User: A leucine on a helix, flanked by charged side chains, marks the site I am looking at on a bacterial DUF1476 domain-containing protein. The binder is a nanobody.

Target: MTTFNEREQGFEKKFALDSELKFKAESRRNKAVAEWAGAKLGLNDEQLHNYIKEVRKADLAEAGDDDVFRKLKGDFAAKGVAIDDAEIRSVMASALAQAVTDLESKG

Starting nanobody: QLQLVESGGGLVQAGGSMRLSCAASGSIINTLMGWHRQAPGKQRELVAAIFNDETEYDDSVKGRFTISRDNTKNTVYLQMNSLKVEDTAVYYCARFDYIGFSKDMYWGQGTQVTVSS

In silico complex, binder last:
């Protein structure tokens, strides 16, 4: 039994039992990825504040789990920032996992 | 079978107020609910969302619109004040349900809001 398998099973059980945790974790994830992307896009503090809201709204606009990915990819493309799809998805996954960890330790 | 039924739309003069209601067929406790709108020829866009005590608004409506809920009636409201012609759209109630690490989204039929000058 590996650490990855245990973490995945723990996340799935927790998310199955607690929609509030899922919502809060997504909200934290969206902020973290917006901050990461904003740094790559060269945003100042005011632009970043607005960008965080844009990412949150994108997550609320459509069903599925790709809304935020498509927004980040599109924004990078619009600014000519070269970044792999795999890196974007890795950052999103890591940010979500960290958000769940943070919420469980503070809860 | 989840159902969302919007009501309260209609014709209103600019500067006026209107309240939309969205009755859900099931509990809205610990659910992410929202209002979206779609103007003719445009993409549907988020207007406001609510999860328990947390709210989010599009910048174009912030300060003029208020989303709220009544858990005992399983109903979400959108109070719209200081209405502008550009607020004219079909307004849809939406519900997100979490399935594992994903979200499904359910829509109502929509209610027309027309703001005349």
């Amino acid at each position: 039994m590996t650490t990855f398998n245990e973490r995945e099973q723990g996340f799935e059980k927790k998310f199955a039992l607690d929609s509030e945790l899922k919502f809060k974790a997504e909200s934290r994830r969206n902020k973290a990825v917006a901050e990461w992307a904003g740094a790559k896009l060269g945003l100042n503090d005011e632009q970043l504040h607005n960008y965080i809201k844009e990412v949150r709204k994108a997550d609320l606009a459509e069903a599925g789990d790709d809304d935020v990915f498509r927004k980040l990819k599109g924004d990078f493309a619009a600014k000519g920032v070269a970044i792999d799809d795999a890196e974007i998805r890795s950052v999103m996954a890591s940010a979500l996992a960290q958000a769940v960890t943070d919420l469980e330790s503070k809860g | 079978q989840l159902q969302l039924v919007e009501s309260g739309g209609g014709l209103v003069q600019a500067g006026g107020s209107m309240r939309l209601s969205c009755a859900a067929s099931g509990s809205i406790i610990n659910t992410l609910m929202g209002w979206h709108r779609q103007a003719p020829g445009k993409q549907r866009e988020l207007v406001a969302a609510i999860f328990n005590d947390e709210t989010e608004y599009d910048d174009s409506v912030k300060g003029r619109f208020t989303i709220s809920r009544d858990n005992t009636k399983n109903t979400v409201y959108l109070q719209m004040n200081s209405l502008k012609v550009e607020d004219t759209a079909v307004y849809y109630c939406a519900r997100f349900d979490y399935i594992g690490f994903s979200k499904d989204m359910y829509w109502g039929q929509g209610t027309q809001v027309t703001v005349s000058s």

How do the two meet?

Advisor: Every structure and binding change here is a computed prediction, with no measurement behind it. Numbering runs sequentially along each chain, not by an antibody scheme.

That leucine is target Leu60. Together with target Phe23, it offers a hydrophobic surface to the nanobody's CDR loops and framework. Target Lys53, Arg56 and Lys57 pair with acidic binder residues, while target Glu26 and Asp59 face CDR3. The starting design is the first baseline, and a variant replaces the baseline only if it is predicted to bind better.

User: What does E54V do?

Advisor: It is predicted to be deleterious. Binder Glu54, in CDR2, only grazes target Phe23, and the valine variant has no reliable pose, so the contacts do not explain the loss.

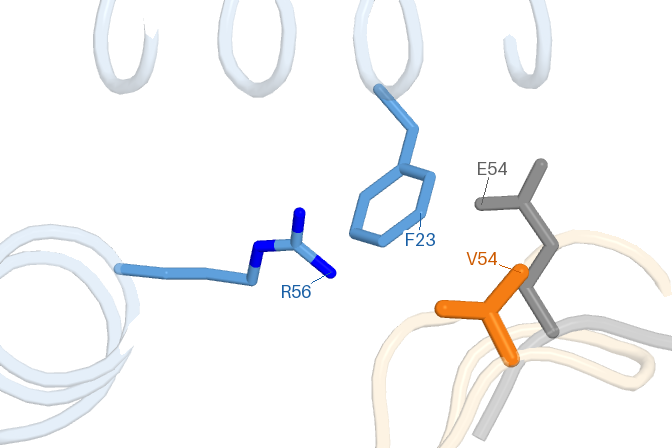
E54V near target Phe23 and Arg56, with the old side chain gray, the new one orange and target residues blue. These views use one predicted model apiece and draw its polar contacts as dashes; the text goes by what most predictions agree on, which may be fewer bonds.

User: And K103L?

Advisor: This variant is expected to be a weaker binder. Lys103 in CDR3 forms salt bridges with target Glu26 and Asp59, and its backbone hydrogen-bonds to that of target Gly64. Leucine cannot pair with the acids, a plausible cause, though the variant cannot be placed with confidence.

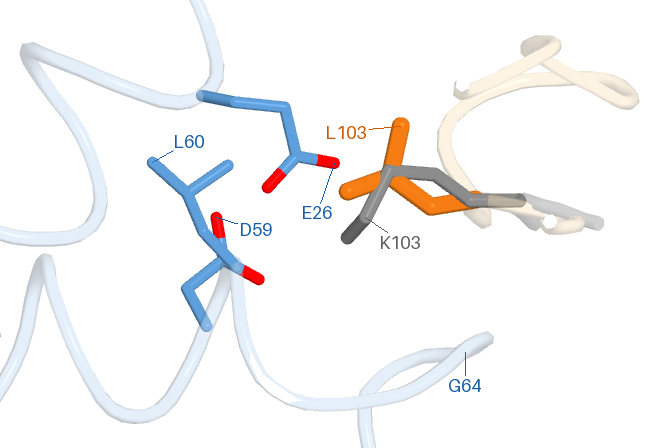
K103L with target Glu26, Asp59, Leu60 and Gly64.

User: What about Y98W, F101L and S102T together?

Advisor: The set is predicted to be neutral and is not kept. In CDR3, Trp98 retains the tyrosine's contact with target Lys22 and hydrogen bond to Glu26, but leaves Phe23. Binder Leu101 gives up the phenylalanine's packing against target Glu12 and Phe15, and binder Thr102 loses a faint touch on target Gly64 and Asp65. The effects may be small or may cancel.

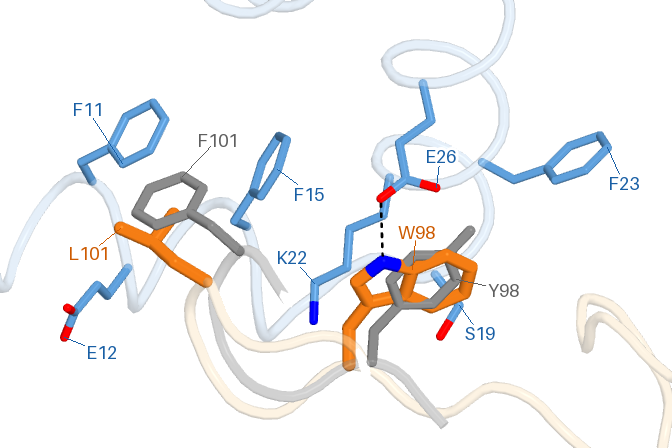
Y98W and F101L with target Glu12, Phe15, Lys22, Phe23 and Glu26.

User: How does F96M fare?

Advisor: It is predicted to be beneficial, and this variant becomes the baseline. Both side chains at this CDR3 position rest against target Leu60. Binder His36 trades its hydrogen bond to the Leu60 backbone for contact with target Ala61, binder Leu46 leaves target Lys57, and binder Tyr98 loses its hydrogen bond to target Glu26. Flexible methionine may fit more easily, but the contacts offer no clear reason.

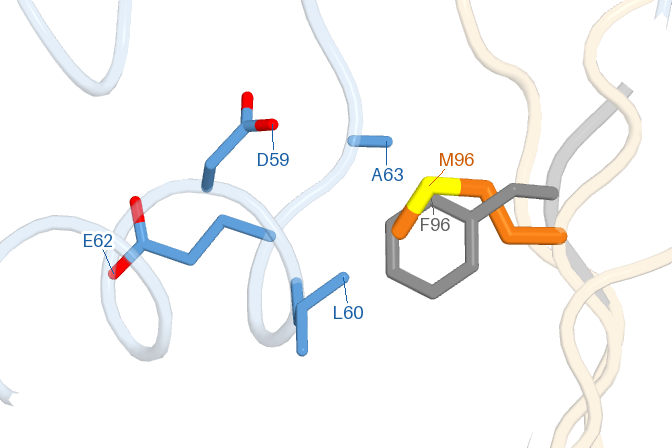
F96M with target Asp59, Leu60, Glu62 and Ala63.

User: What comes of E56F, M96Y and Y98W?

Advisor: A stronger binder is expected, so all three enter the baseline. Phe56 in CDR2 gives up a salt bridge with target Arg56 but lies against Arg56, Lys57 and Leu60. Binder Tyr96 still touches target Leu60 and adds a hydrogen bond to its backbone. Binder Trp98 leaves target Ser19, keeps Lys22 and Phe23, and hydrogen-bonds to Glu26. Rings that cover nonpolar surface, some also donating hydrogen bonds, seem to suit the site, although no single edit can be credited.

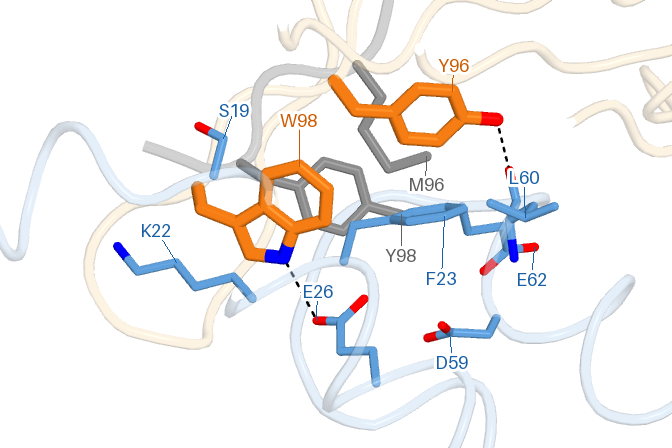
Y98W and M96Y with target Lys22, Phe23, Glu26 and Leu60.

User: What does K103L do on this baseline?

Advisor: Again it is predicted to be deleterious. Leucine preserves the backbone hydrogen bond with target Gly64 but loses the salt bridges to Glu26 and Asp59 and a hydrogen bond to the Asp59 backbone. That points to the lysine's charged tip as the useful part.

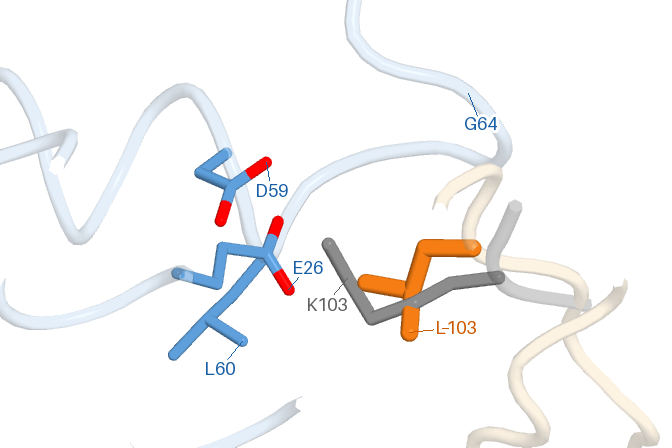
K103L beside target Glu26, Asp59, Leu60 and Gly64.

User: And G100A, S102R and K103L combined?

Advisor: That variant is expected to be a much weaker binder. Besides the missing lysine salt bridges, binder Ala100 makes no lasting contact, and binder Arg102 only skims target Gly64, whereas serine sits against Asp65. Binder Phe101 also leaves target Phe15. A positive charge next door apparently cannot stand in for the lysine, though the extra damage cannot be assigned to either added edit.

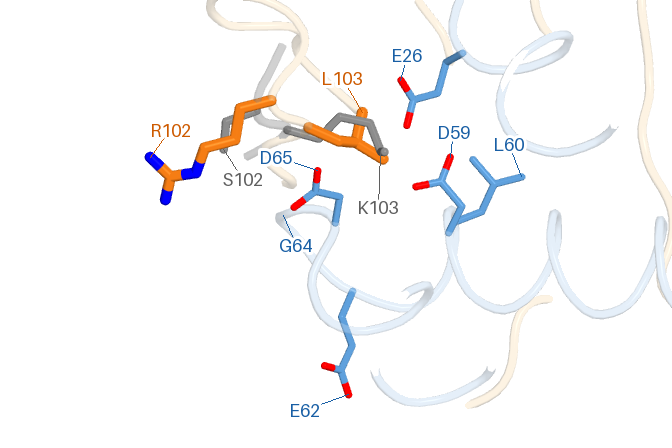
K103L and S102R with target Glu26, Asp59, Gly64 and Asp65.

User: What about L32V?

Advisor: It is predicted to be strongly deleterious. Valine in CDR1 still reaches target Phe23, as leucine does, but contacts shift elsewhere. Binder Lys103 loses its salt bridge to target Glu26, and binder Leu46 and Glu54 part from target Lys57 and Phe23, respectively, while new hydrogen bonds involving backbone appear. The shorter, beta-branched side chain may change how the nanobody sits.

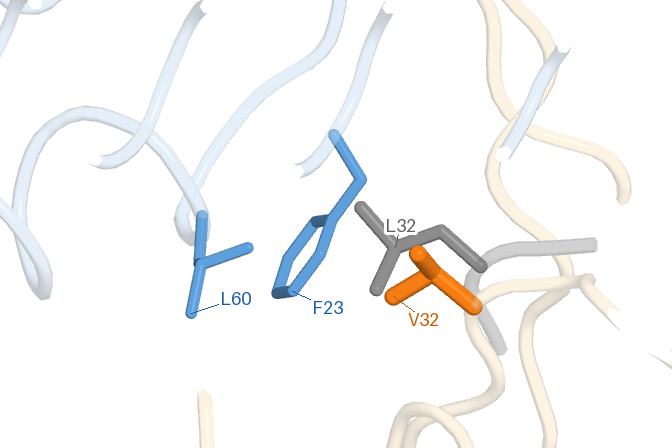
L32V with target Phe23 and Leu60.

User: How do Y57I, W98Y and S102T fare?

Advisor: Together they are predicted to be neutral, leaving the baseline unchanged. Position 57 in CDR2 has no persistent target contact either way. Binder Tyr98 covers target Lys22, Phe23 and Glu26, keeps the Glu26 hydrogen bond and adds Ser19, while binder Thr102 loosens the contact with target Asp65. Either polar aromatic seems workable at 98.

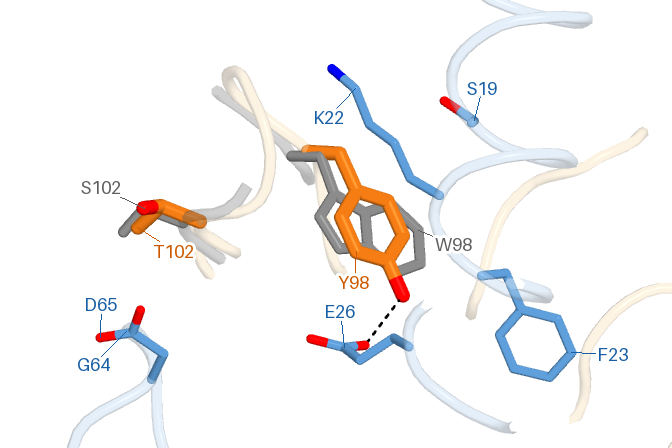
W98Y and S102T with target Ser19, Lys22, Phe23, Glu26 and Asp65.

User: And L32S?

Advisor: A much weaker binder is expected. Serine loses target Phe23 and merely brushes Ser19 and Glu20, and binder His36, Phe51 and Glu54 also shed contacts. Taken with the valine result, this suggests that position 32 needs leucine's reach and shape as well as its hydrophobicity.

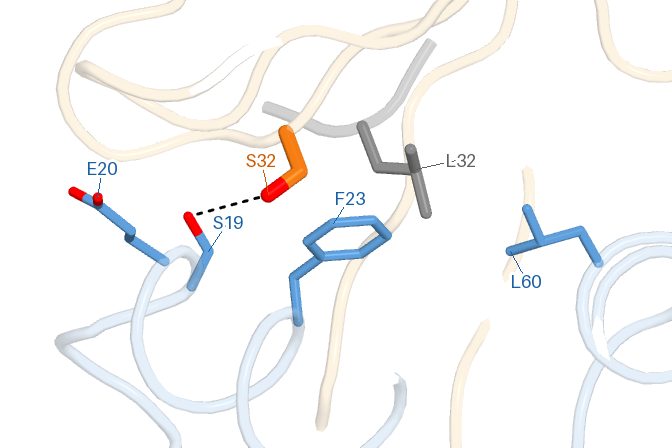
L32S with target Ser19, Glu20, Phe23 and Leu60.

User: What happens with D53T, S102T and D104P?

Advisor: The combination is predicted to be strongly deleterious, and its pose is uncertain. In the baseline, Asp53 in CDR2 has no stable contact, while Ser102 and Asp104 in CDR3 meet target Asp65 and, faintly, Ala63. Since S102T also occurs in neutral variants, the other edits are likelier causes. Proline might distort the loop, but no variant tests it alone.

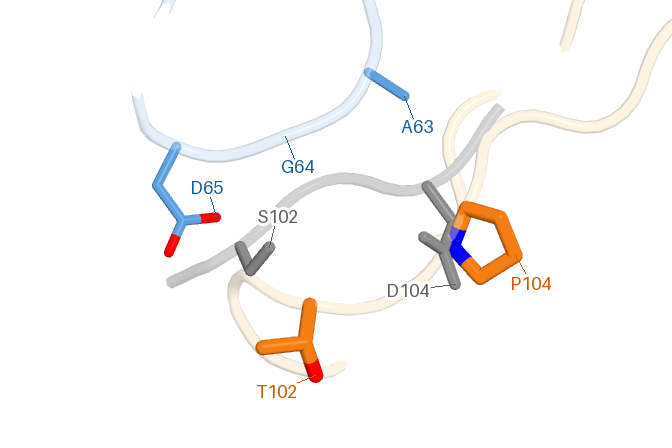
S102T and D104P, laid onto the baseline's pose, with target Ala63, Gly64 and Asp65.

User: What does K103G do?

Advisor: This variant is expected to be a far weaker binder. Glycine loses the salt bridges and even the backbone hydrogen bond with target Gly64 that leucine retains on this baseline. Binder Trp98 also lets go of target Glu26. Added loop flexibility may compound the loss of charge.

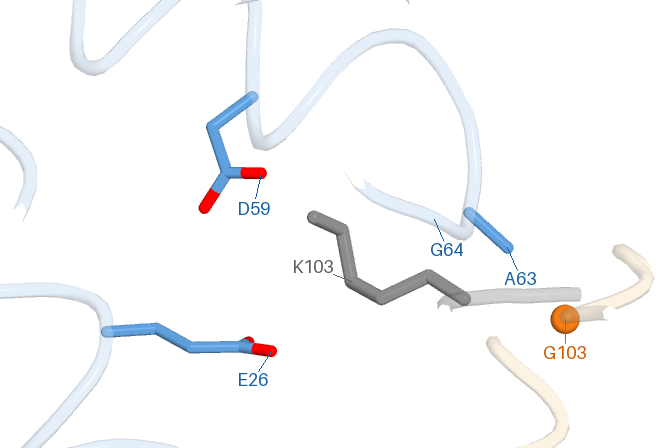
K103G with target Glu26, Asp59, Ala63 and Gly64.

User: And W98V?

Advisor: The edit is predicted to be deleterious. Tryptophan spreads across target Lys22, Phe23 and Glu26 and hydrogen-bonds to the last, whereas valine offers only a hydrogen bond from its backbone to Lys22. It probably lacks the broad face and side-chain donor that tryptophan and tyrosine share.

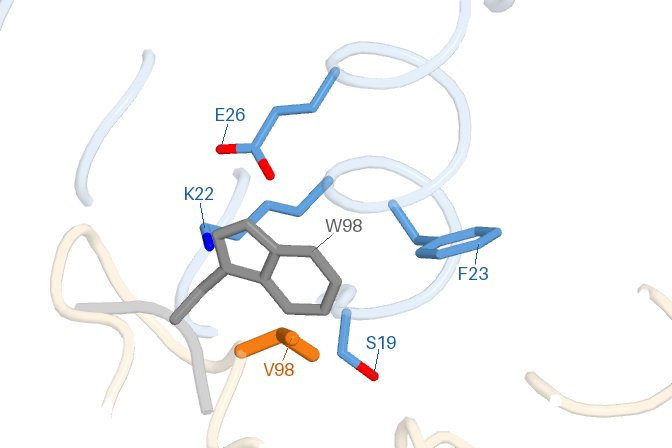
W98V with target Ser19, Lys22, Phe23 and Glu26.

User: What about G100Q, K103N and D104Q?

Advisor: They are expected to give a weaker binder. In CDR3, Gln100 finds no regular partner, and Gln104 only grazes target Ala63, as aspartate does. Binder Asn103 lies against target Ala63 and Gly64 without salt bridges, and binder Trp98 loses target Glu26. This fits a need for positive charge at 103, though the edits are not separated.

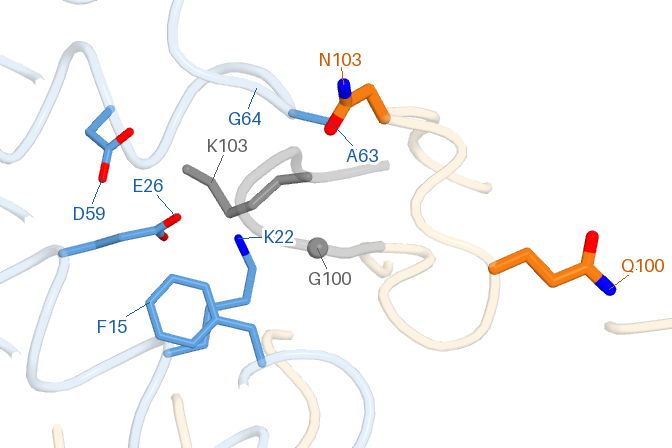
K103N and G100Q with target Lys22, Glu26, Asp59, Ala63 and Gly64.

User: How does M105Y fare?

Advisor: It is predicted to be deleterious. Tyrosine at this CDR3 position keeps methionine's contacts with target Glu62 and Ala63 and adds hydrogen bonds to the backbone of Leu60 and Glu62. However, binder Asp59 loses its salt bridge with target Lys53, and binder Phe51 and Phe101 lose some packing. Accommodating the ring may cost more elsewhere than it gains locally.

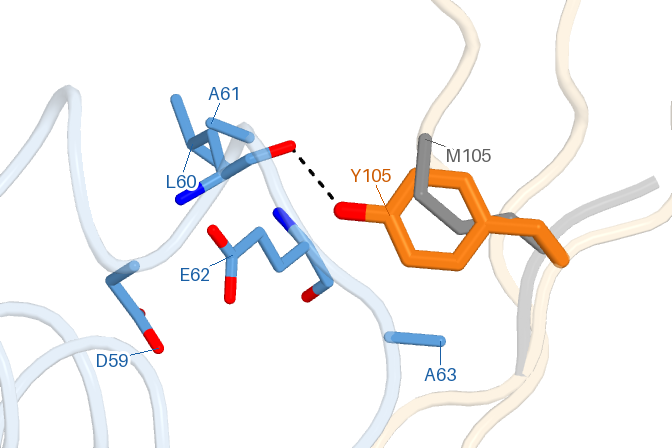
M105Y with target Leu60, Ala61, Glu62 and Ala63.

User: And A49L?

Advisor: The prediction is a strongly deleterious effect. Ala49 in CDR2 scarcely reaches target Leu60. Leucine makes fuller contact, but binder Leu46, Glu54 and Phe101 lose target Lys57, Phe23 and Phe15, respectively. Extra bulk here may wedge the surfaces apart.

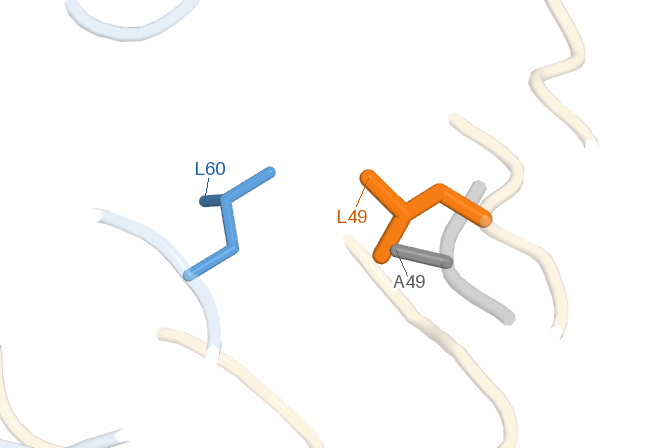
A49L with target Leu60.

User: What does F101W do?

Advisor: It is predicted to be beneficial and joins the baseline. Phenylalanine at this CDR3 position touches target Phe15 and Leu96. Tryptophan leaves Phe15 and settles against target Lys22, Ala25, Glu26, Leu96 and Val100. The larger ring seems to span these helical stretches more completely.

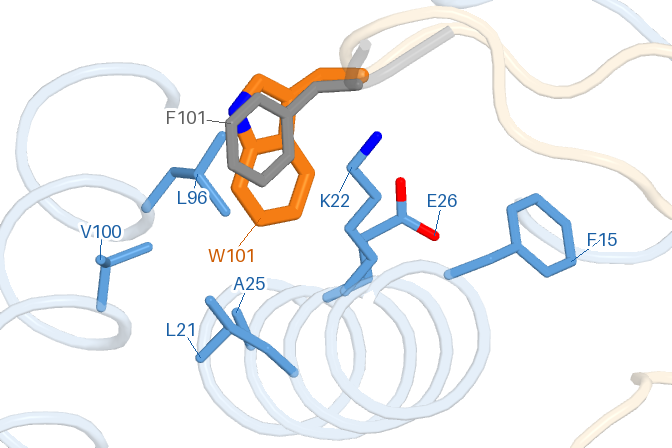
F101W with target Phe15, Lys22, Ala25, Glu26, Leu96 and Val100.

User: What about W101M?

Advisor: A weaker binder is expected. Methionine keeps target Lys22 and Leu96 but loses Ala25, Glu26 and Val100. A slender chain probably cannot cover the surface that the flat indole does.

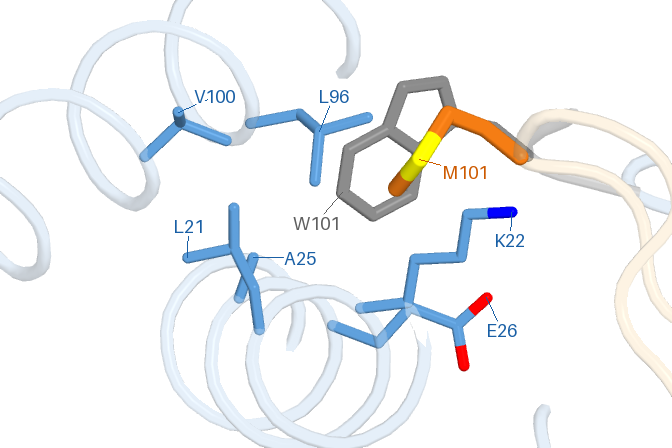
W101M with target Lys22, Ala25, Glu26, Leu96 and Val100.

User: And W101L?

Advisor: This too is predicted to be deleterious. Leucine retains only target Leu96, and binder Ser102 comes away from target Asp65. Hydrophobicity alone appears not to match tryptophan's size and shape.

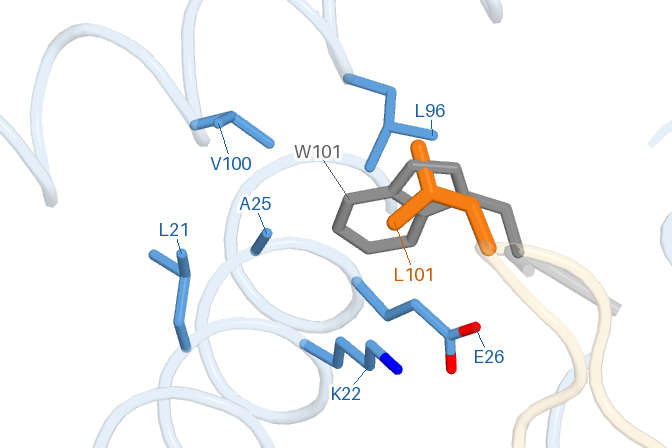
W101L with target Lys22, Ala25, Glu26, Leu96 and Val100.

User: Which design ranks best overall?

Advisor: The one carrying E56F, F96Y, Y98W and F101W relative to the start. It is expected to be a much stronger binder than the starting nanobody, and its interface is modelled with confidence.

Best design: QLQLVESGGGLVQAGGSMRLSCAASGSIINTLMGWHRQAPGKQRELVAAIFNDETFYDDSVKGRFTISRDNTKNTVYLQMNSLKVEDTAVYYCARYDWIGWSKDMYWGQGTQVTVSS

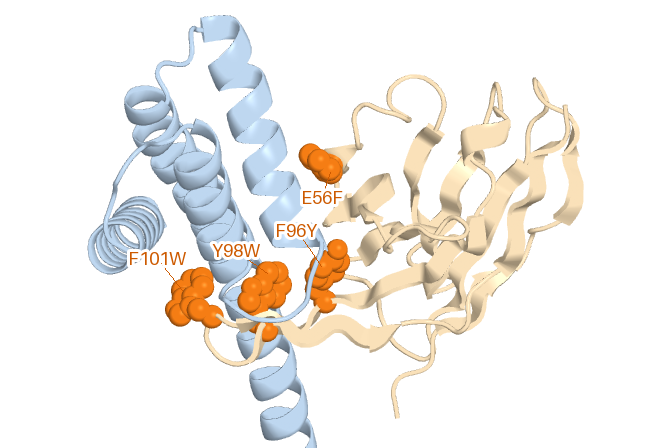
The whole final complex, with the target pale blue, the binder pale orange and the side chains that differ from the start as orange spheres.

User: So what does this target want from a binder?

Advisor: The predictions favor broad aromatic packing alongside a well-placed positive charge. In CDR3, that means lysine at 103 for target Glu26 and Asp59, tryptophan at 101 reaching from target Lys22 and Ala25 to Leu96 and Val100, and tryptophan or tyrosine at 98 hydrogen-bonding to target Glu26. In CDR1, they favor leucine at 32 against target Phe23.

Around target Leu60, the preferred design has binder Phe56 and Tyr96, supported only as part of a group of edits, and keeps binder Ala49 small. It also retains binder Glu54 and Met105, and the salt bridges from binder Asp58 and Asp59 to target Lys57 and Lys53, though no variant edits those aspartates.

The predictions disfavor removing the charge at 103, shrinking 32, replacing the rings at 98 or 101 with aliphatic side chains, and adding bulk at 49 or 105, where new local contacts come with losses elsewhere in the interface.